# Minibinder designs against the Escherichia coli ISAs1 family transposase

Target sequence: MELKKLMEHISIIPDYRQPWKVEHKLSDILLLTICAVISGAEGWEDIENFGETHLDFLKQYGDFENGIPVHDTIARVVSCISPAKFHECFINWMRDCHS

Starting binder: NSSRREEFEEAMEEYIEALENYIEAKARHHDDDEEVMEALFNLVKASIRLGMAMKVMLLEDDEDDDDEEFEEPAEAFERMIEFLKSQ

Backbone model:
Amino acid sequence: MELKKLMEHISIIPDYRQPWKVEHKLSDILLLTICAVISGAEGWEDIENFGETHLDFLKQYGDFENGIPVHDTIARVVSCISPAKFHECFINWMRDCHS
Amino acid sequence: NSSRREEFEEAMEEYIEALENYIEAKARHHDDDEEVMEALFNLVKASIRLGMAMKVMLLEDDEDDDDEEFEEPAEAFERMIEFLKSQ
Repeated sequence: MELKKLMEHISIIPDYRQPWKVEHKLSDILLLTICAVISGAEGWEDIENFGETHLDFLKQYGDFENGIPVHDTIARVVSCISPAKFHECFINWMRDCHS
Repeated sequence: NSSRREEFEEAMEEYIEALENYIEAKARHHDDDEEVMEALFNLVKASIRLGMAMKVMLLEDDEDDDDEEFEEPAEAFERMIEFLKSQ
């Protein structure tokens, strides 16, 4: 699994929020979302539940010392990302893993 | 190979449909509406599944299958990205 490379690709996406108000970075929220969906999440609540169940795994790659964000936060943060930018970063990660 | 390529092309079509649904939902509602959030989740899911379909096709093509392929998976992705950027 090339999750370190994933973090490099998704860290390029700008975070619209003010850094001093953020308990979870955009890249950490995207890591959680991508891992949960790959694992079969069927909704935003499933992403939160995946995070609670797999916290130790997620801590290997992201900063989750404050726990897992609630699902409404996950959805709102993701909603502020350009869908085209999210997809471009994910595709670039897939190409990076194949070379 | 053609079966995996067909699955990849189907995932591309599903992604485009999910994107259109999300754009339509945002046009009708505020960003935090339940319909918009559901469409957003479906779009994220379609994007991830499309990327995984490309990865599976590329990884499993490294064996002894040297039959003539219609199109390289990386080229198909590049055309899709160019299409999305033109929207």

All structures and binding effects described here were predicted by computation, and none was measured.

## Design 1: L19F+S47Q+I48Y

L19F+S47Q+I48Y came out far behind the starting binder in the prediction. Originally, the binder's L19 had touched target P83, S47 had hydrogen-bonded to target H87, and I48 had nestled among target I34, V37, F86 and F90. The variant could not be placed reliably. Tyrosine may have crowded that hydrophobic patch, but its effect was not isolated.

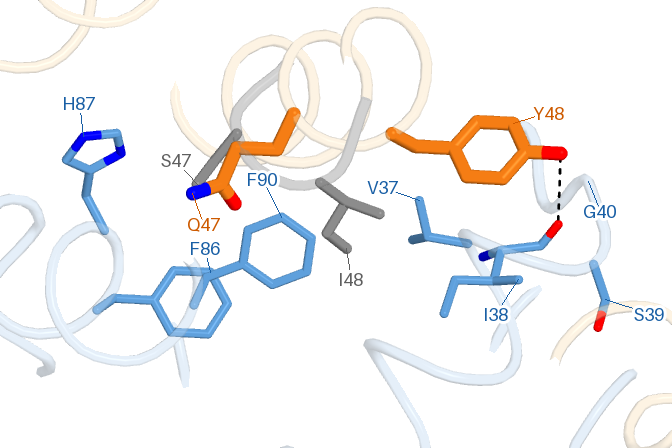
I48Y and S47Q, with old side chains in gray, new ones in orange, and target residues including V37, F86, H87 and F90 in blue. Throughout, dashed lines are the polar contacts of just the one model drawn; only those that persist from model to model count as bonds in the text.

## Design 2: G51F+F77M

G51F+F77M outperformed the starting binder in silico and became the incumbent. On binder helix 2, G51 had only grazed the target, whereas phenylalanine rested against target F90. On helix 4, the flexible M77 kept target I91 and also reached H87. Either replacement could have improved the fit along this target helix.

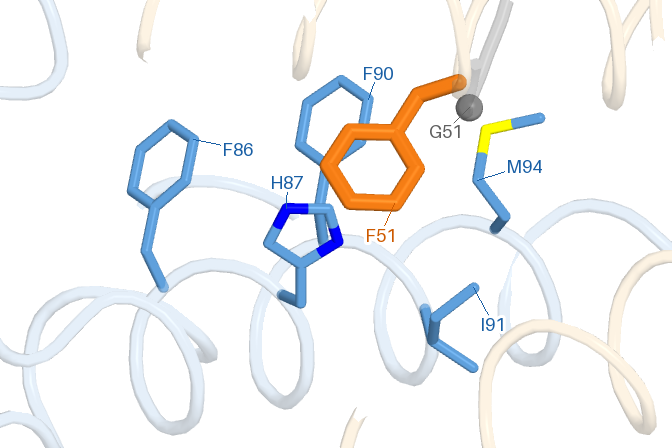
G51F beside target F86, H87, F90, I91 and M94.

## Design 3: I81L

The calculation favored I81L, which was carried forward. Isoleucine on binder helix 4 had contacted target H87 and E88, and leucine added A84 and I91. Moving the side chain's branch outward apparently improved packing enough to offset the loss of hydrogen bonds from binder Y15 and S47 to target H87.

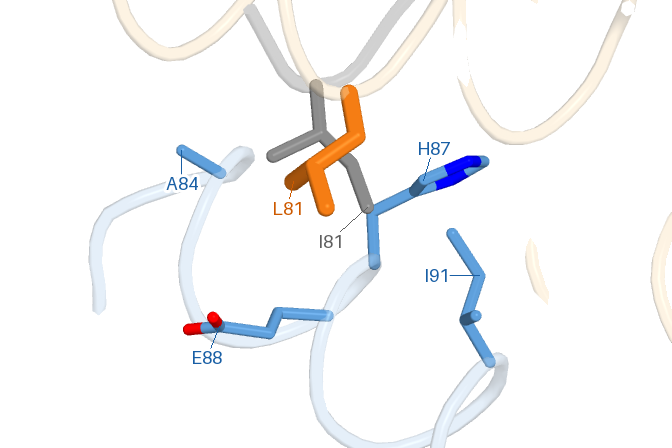
I81L among target A84, H87, E88 and I91.

## Design 4: F41Y+F51G+L81M

F41Y+F51G+L81M underperformed the incumbent in silico. On binder helix 2, Y41 retained phenylalanine's contacts and added hydrogen bonds to the backbone of target A41 and G43. However, glycine gave up the packing that F51 had by then made against target F90, W93 and M94, and M81 kept only target E88. The lost nonpolar contact plausibly outweighed any polar gain.

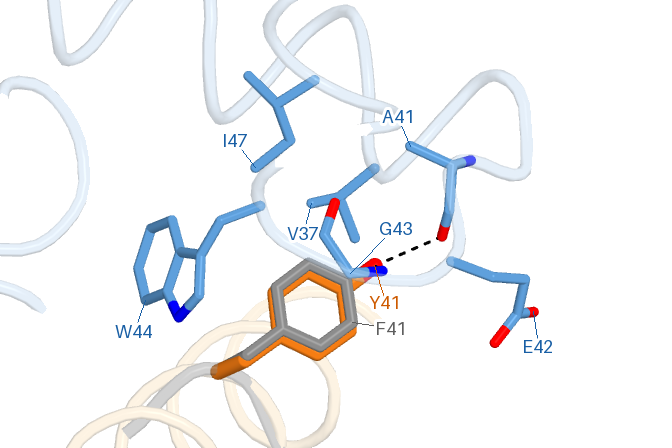
F41Y with target V37, A41, E42, G43, W44 and I47.

## Design 5: S47D+F51V+A74F

S47D+F51V+A74F was predicted to stabilize the complex and became the incumbent. Binder D47 restored the hydrogen bond to target H87 and lay against F86 and F90. V51 reached the same target residues as phenylalanine, suggesting that a ring was unnecessary there. On helix 4, F74 met target M94, R95 and H98, where alanine had made no lasting contact. No replacement could be credited individually.

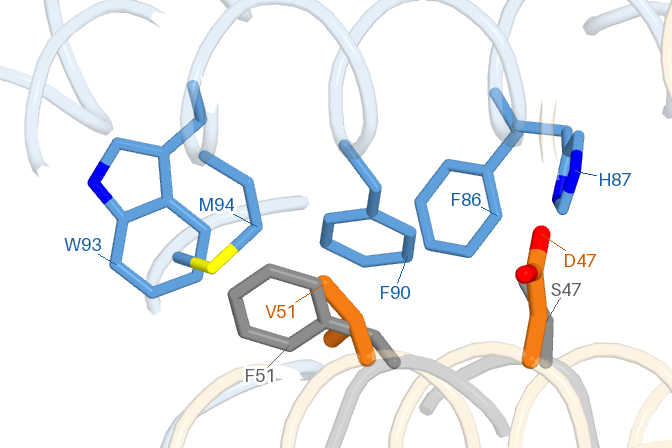
F51V and S47D facing target F86, H87, F90, W93 and M94.

## Design 6: L40N+F41Y+E78K

The calculation strongly disfavored L40N+F41Y+E78K. Binder N40 kept target S79 but lost W44 and V78, while Y41 again bonded to the target backbone, this time losing V37. On helix 4, E78 had touched target I91 and formed a salt bridge with R95. Lysine did neither, and its positive charge near that arginine may have contributed to the decline.

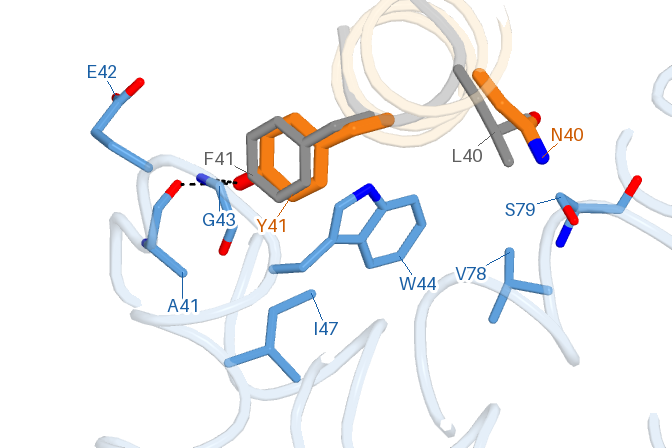
F41Y and L40N near target A41, G43, W44, V78 and S79.

## Design 7: Y15L+D32F+M37L+L40A

Y15L+D32F+M37L+L40A came out ahead in the prediction and took over as the incumbent. In a binder loop, F32 lay against target R76 and C80, which aspartate had not engaged. L37 preserved a backbone hydrogen bond to target W44 and contact with A75, A40 kept only target S79, and position 15 remained peripheral. Binder Y22 also gained a hydrogen bond to the backbone of target S79. The new aromatic contact was a plausible contributor, though it was not tested alone.

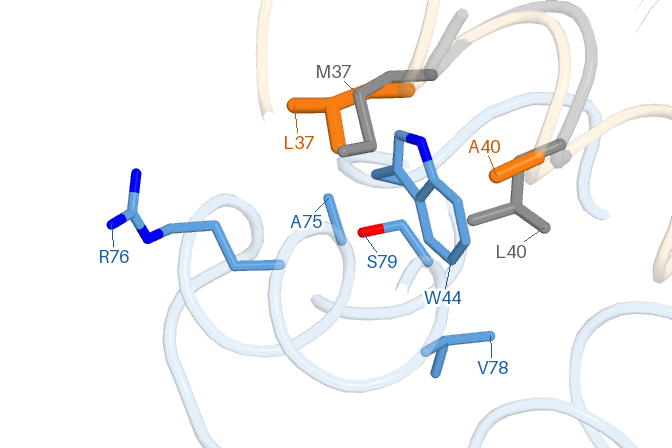
M37L and L40A beside target W44, A75, R76, V78 and S79.

## Design 8: S2E+E78D

S2E+E78D finished about level with the incumbent in the prediction and was not kept. Binder position 2 had no stable target contact in either form. The shorter D78 lost target I91 but preserved the salt bridge to R95, suggesting that charge mattered more than length.

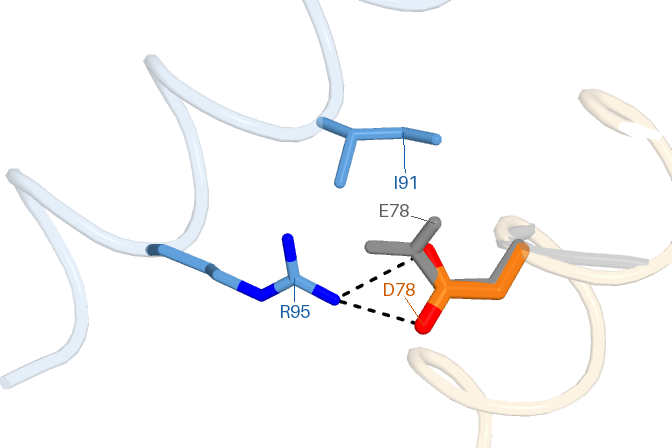
E78D with target I91 and R95.

## Design 9: M80T

M80T made essentially no difference in silico, so the incumbent stayed. Threonine on binder helix 4 touched target H87 as methionine had. The salt bridge to target R95 passed from binder E78 to E71, perhaps an even exchange.

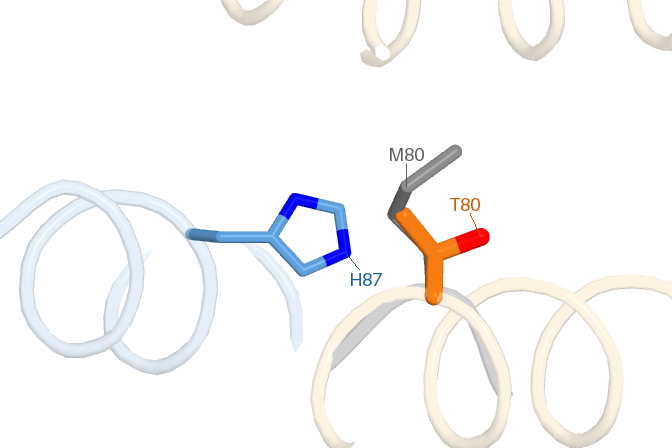
M80T next to target H87.

## Design 10: Y22A+F32W+M80Y+K85W

Y22A+F32W+M80Y+K85W was predicted to destabilize the complex relative to the incumbent. Alanine on binder helix 1 removed Y22's hydrogen bond to target S79. The bulkier W32 and Y80 found no new partners, although W85 settled against target A84. The added aromatic bulk may have offered too little to repay the missing bond.

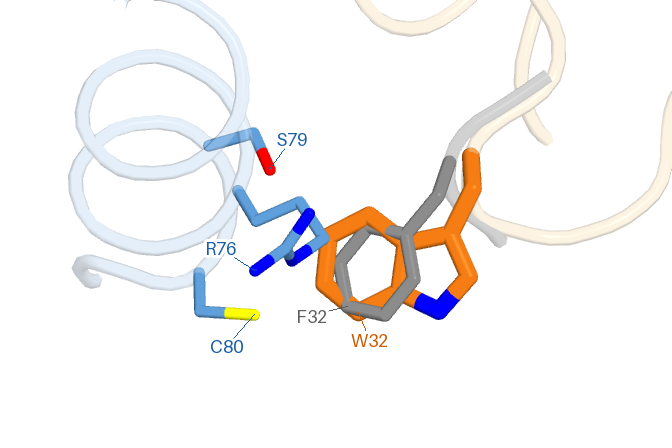
F32W alongside target R76, S79 and C80.

## Design 11: V44E+D47N+M54A+M77F

V44E+D47N+M54A+M77F fell far behind the incumbent in the prediction. Binder E44 put a carboxylate against target F86, where valine had offered a nonpolar surface, and burying that charge was probably costly. N47 kept the hydrogen bond to target H87 but lost its packing, and binder I48 lost target F86. A54 and F77 retained their predecessors' partners.

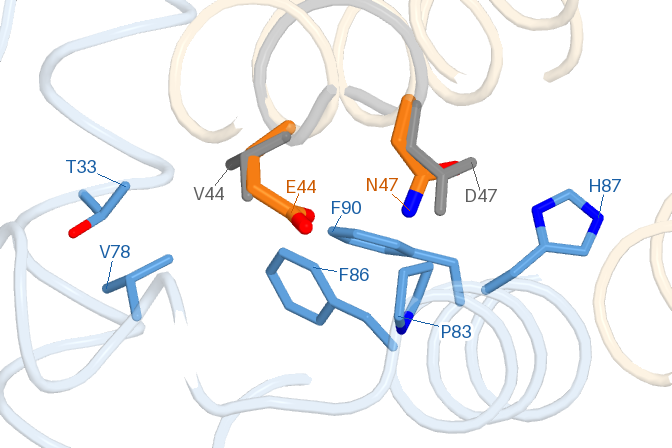
D47N and V44E near target P83, F86, H87 and F90.

## Design 12: F74Q+E78A

F74Q+E78A was disfavored by the calculation. Binder Q74 lost the ring's contacts with target M94 and R95, while A78 gave up the salt bridge to target R95 and only brushed I91. Together they appeared to loosen helix 4 from this end of the site.

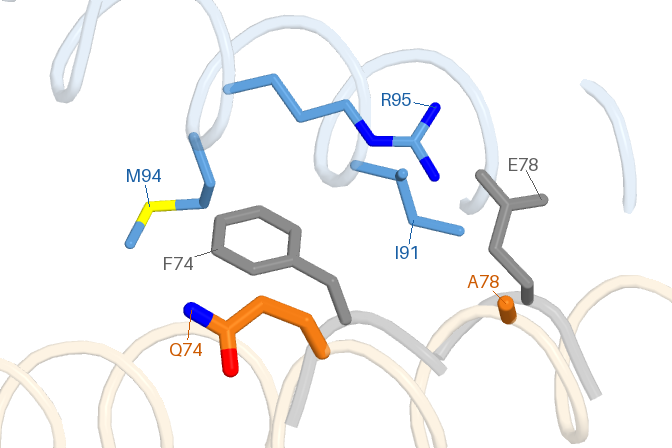
F74Q and E78A opposite target I91, M94 and R95.

## Design 13: F41Y+I48Q

F41Y+I48Q greatly underperformed the incumbent in silico and yielded no dependable binding geometry. Binder F41 and I48 had both leaned on target V37 and neighboring hydrophobic residues. Earlier designs containing Y41 had still docked, so suspicion fell mainly on glutamine's polar amide in the nonpolar patch around target F86 and F90.

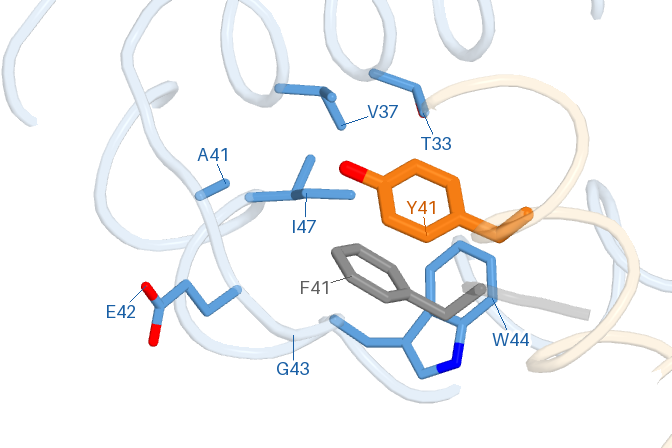
F41Y, overlaid on the earlier design's pose, with target V37, A41, E42, G43, W44 and I47.

## Design 14: E38N

The calculation was largely indifferent to E38N, which was not adopted. Both side chains on binder helix 2 merely skimmed target W44, so the charge apparently contributed little.

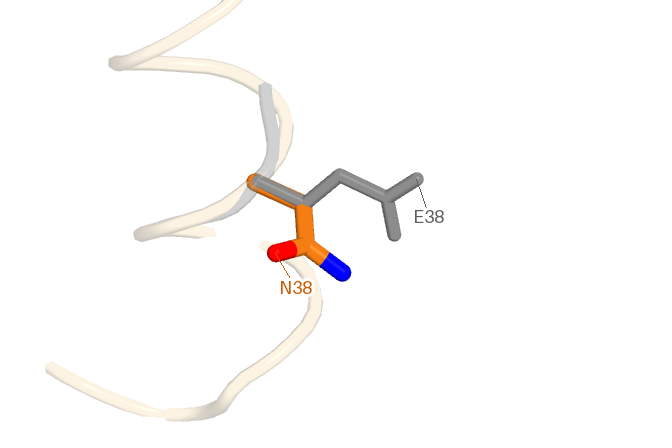
E38N, with no target residue close enough to be drawn.

## Design 15: F32E+K45L+D47A+I48W

F32E+K45L+D47A+I48W was predicted to destabilize the complex severely, leaving the binder's placement uncertain. It removed the binder ring beside target R76 and C80, the lysine against target V37 and the aspartate bonded to target H87. Tryptophan may also have been too large for I48's niche, but without reliable contacts the causes could not be separated.

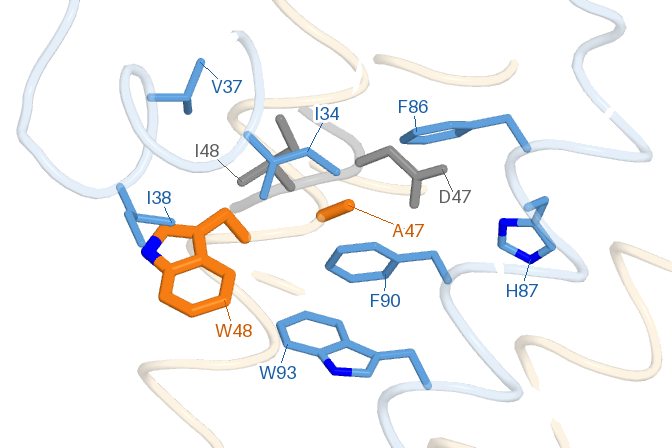
I48W and D47A with target I34, V37, F86, H87 and F90.

## Design 16: I48T+M52L+F70M

I48T+M52L+F70M roughly matched the incumbent in silico and was not carried forward. Binder T48 held target V37 and F90 while losing I34 and F86. L52 lost target I38, and loop position 70 stayed unengaged. The contacts did not explain why these losses cost so little, though threonine's compact, isoleucine-like branching may have helped.

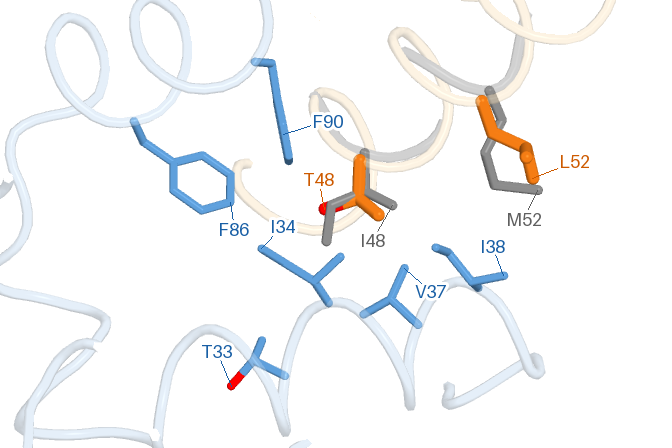
I48T and M52L near target I34, V37, I38, F86 and F90.

## Design 17: L19I+L37F+F41L+M54H

L19I+L37F+F41L+M54H trailed the incumbent by a wide margin in the prediction. Binder L41 retained target G43 and W44 but lost V37, E42 and I47, suggesting that leucine could not cover the ring's footprint. F37 added target R76 and S79, H54 brought a polar ring against target M94, and I19 lost a marginal contact with target P83. Binder I48 also slipped away from target F86.

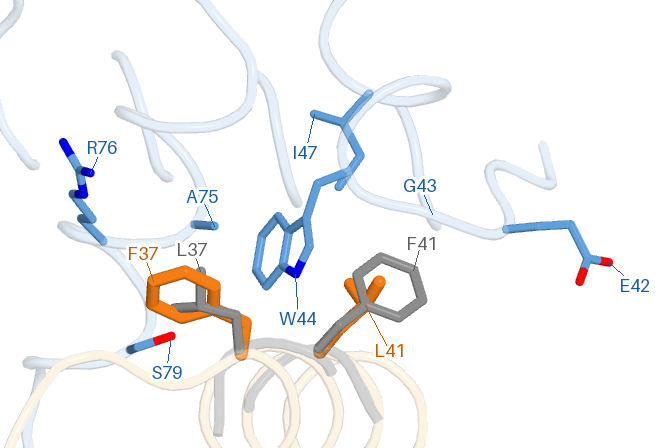
F41L and L37F beside target E42, G43, W44, I47, A75, R76 and S79.

## Design 18: L15F+L19R+I48R+V51L

L15F+L19R+I48R+V51L was heavily disfavored by the calculation, and no trustworthy arrangement of the complex emerged. Binder L15 and L19 had been at the fringe of the interface, and position 51 had previously accommodated phenylalanine. The likeliest cause was therefore R48, a long, charged side chain directed at target I34, V37, F86 and F90.

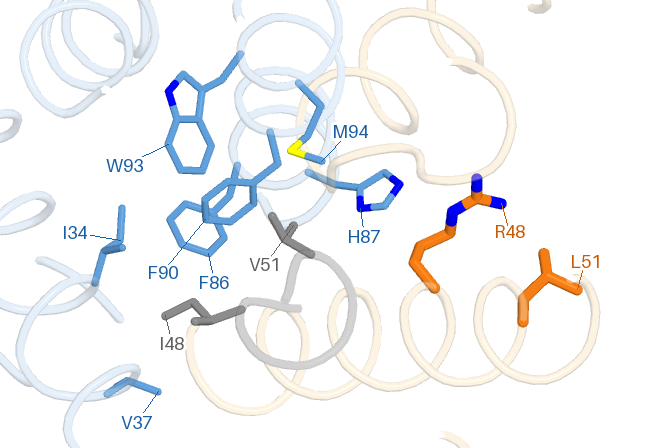
I48R and V51L, overlaid on the earlier design's pose, with target I34, V37, F86, F90, W93 and M94.

## Final design: Y15L+D32F+M37L+L40A+S47D+G51V+A74F+F77M+I81L

Design 7, which built on designs 2, 3 and 5, was the best overall. It came out far ahead of the starting binder in the prediction, with a confidently modeled interface.

Final binder: NSSRREEFEEAMEELIEALENYIEAKARHHDFDEEVLEAAFNLVKADIRLVMAMKVMLLEDDEDDDDEEFEEPFEAMERMLEFLKSQ

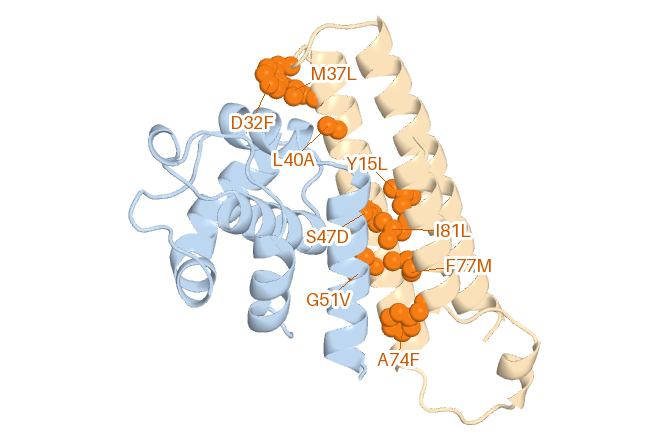
The whole final complex, with the target in pale blue, the binder in pale orange and side chains that differ from the start as orange spheres.

## What the predictions favored

The predictions favored a largely hydrophobic face on binder helix 2. F41 covered target V37, W44 and I47, V44 met target F86, and a compact, branched residue at 48 sat against target V37 and F90, with threonine tolerated in place of isoleucine. Valine or phenylalanine at 51 reached target F90, W93 and M94, while D47 supplied a polar partner for target H87.

On binder helix 4, the favored designs carried an aromatic at 74 against target M94 and R95, methionine at 77 and leucine at 81 over target H87 and I91, and an acid within reach of target R95. At the other end of the site, binder F32 covered target R76 and C80, and Y22 and L37 supplied hydrogen bonds. Only I81L improved the prediction as a lone replacement, so most of these preferences were inferred from combinations.

The replacements to avoid, judging by the disfavored combinations, were bulky aromatic, long polar or charged side chains at binder position 48, a charge at 44, tyrosine or leucine at 41, glycine at 51, and those that stripped positions 74 and 78 of their contacts with target R95.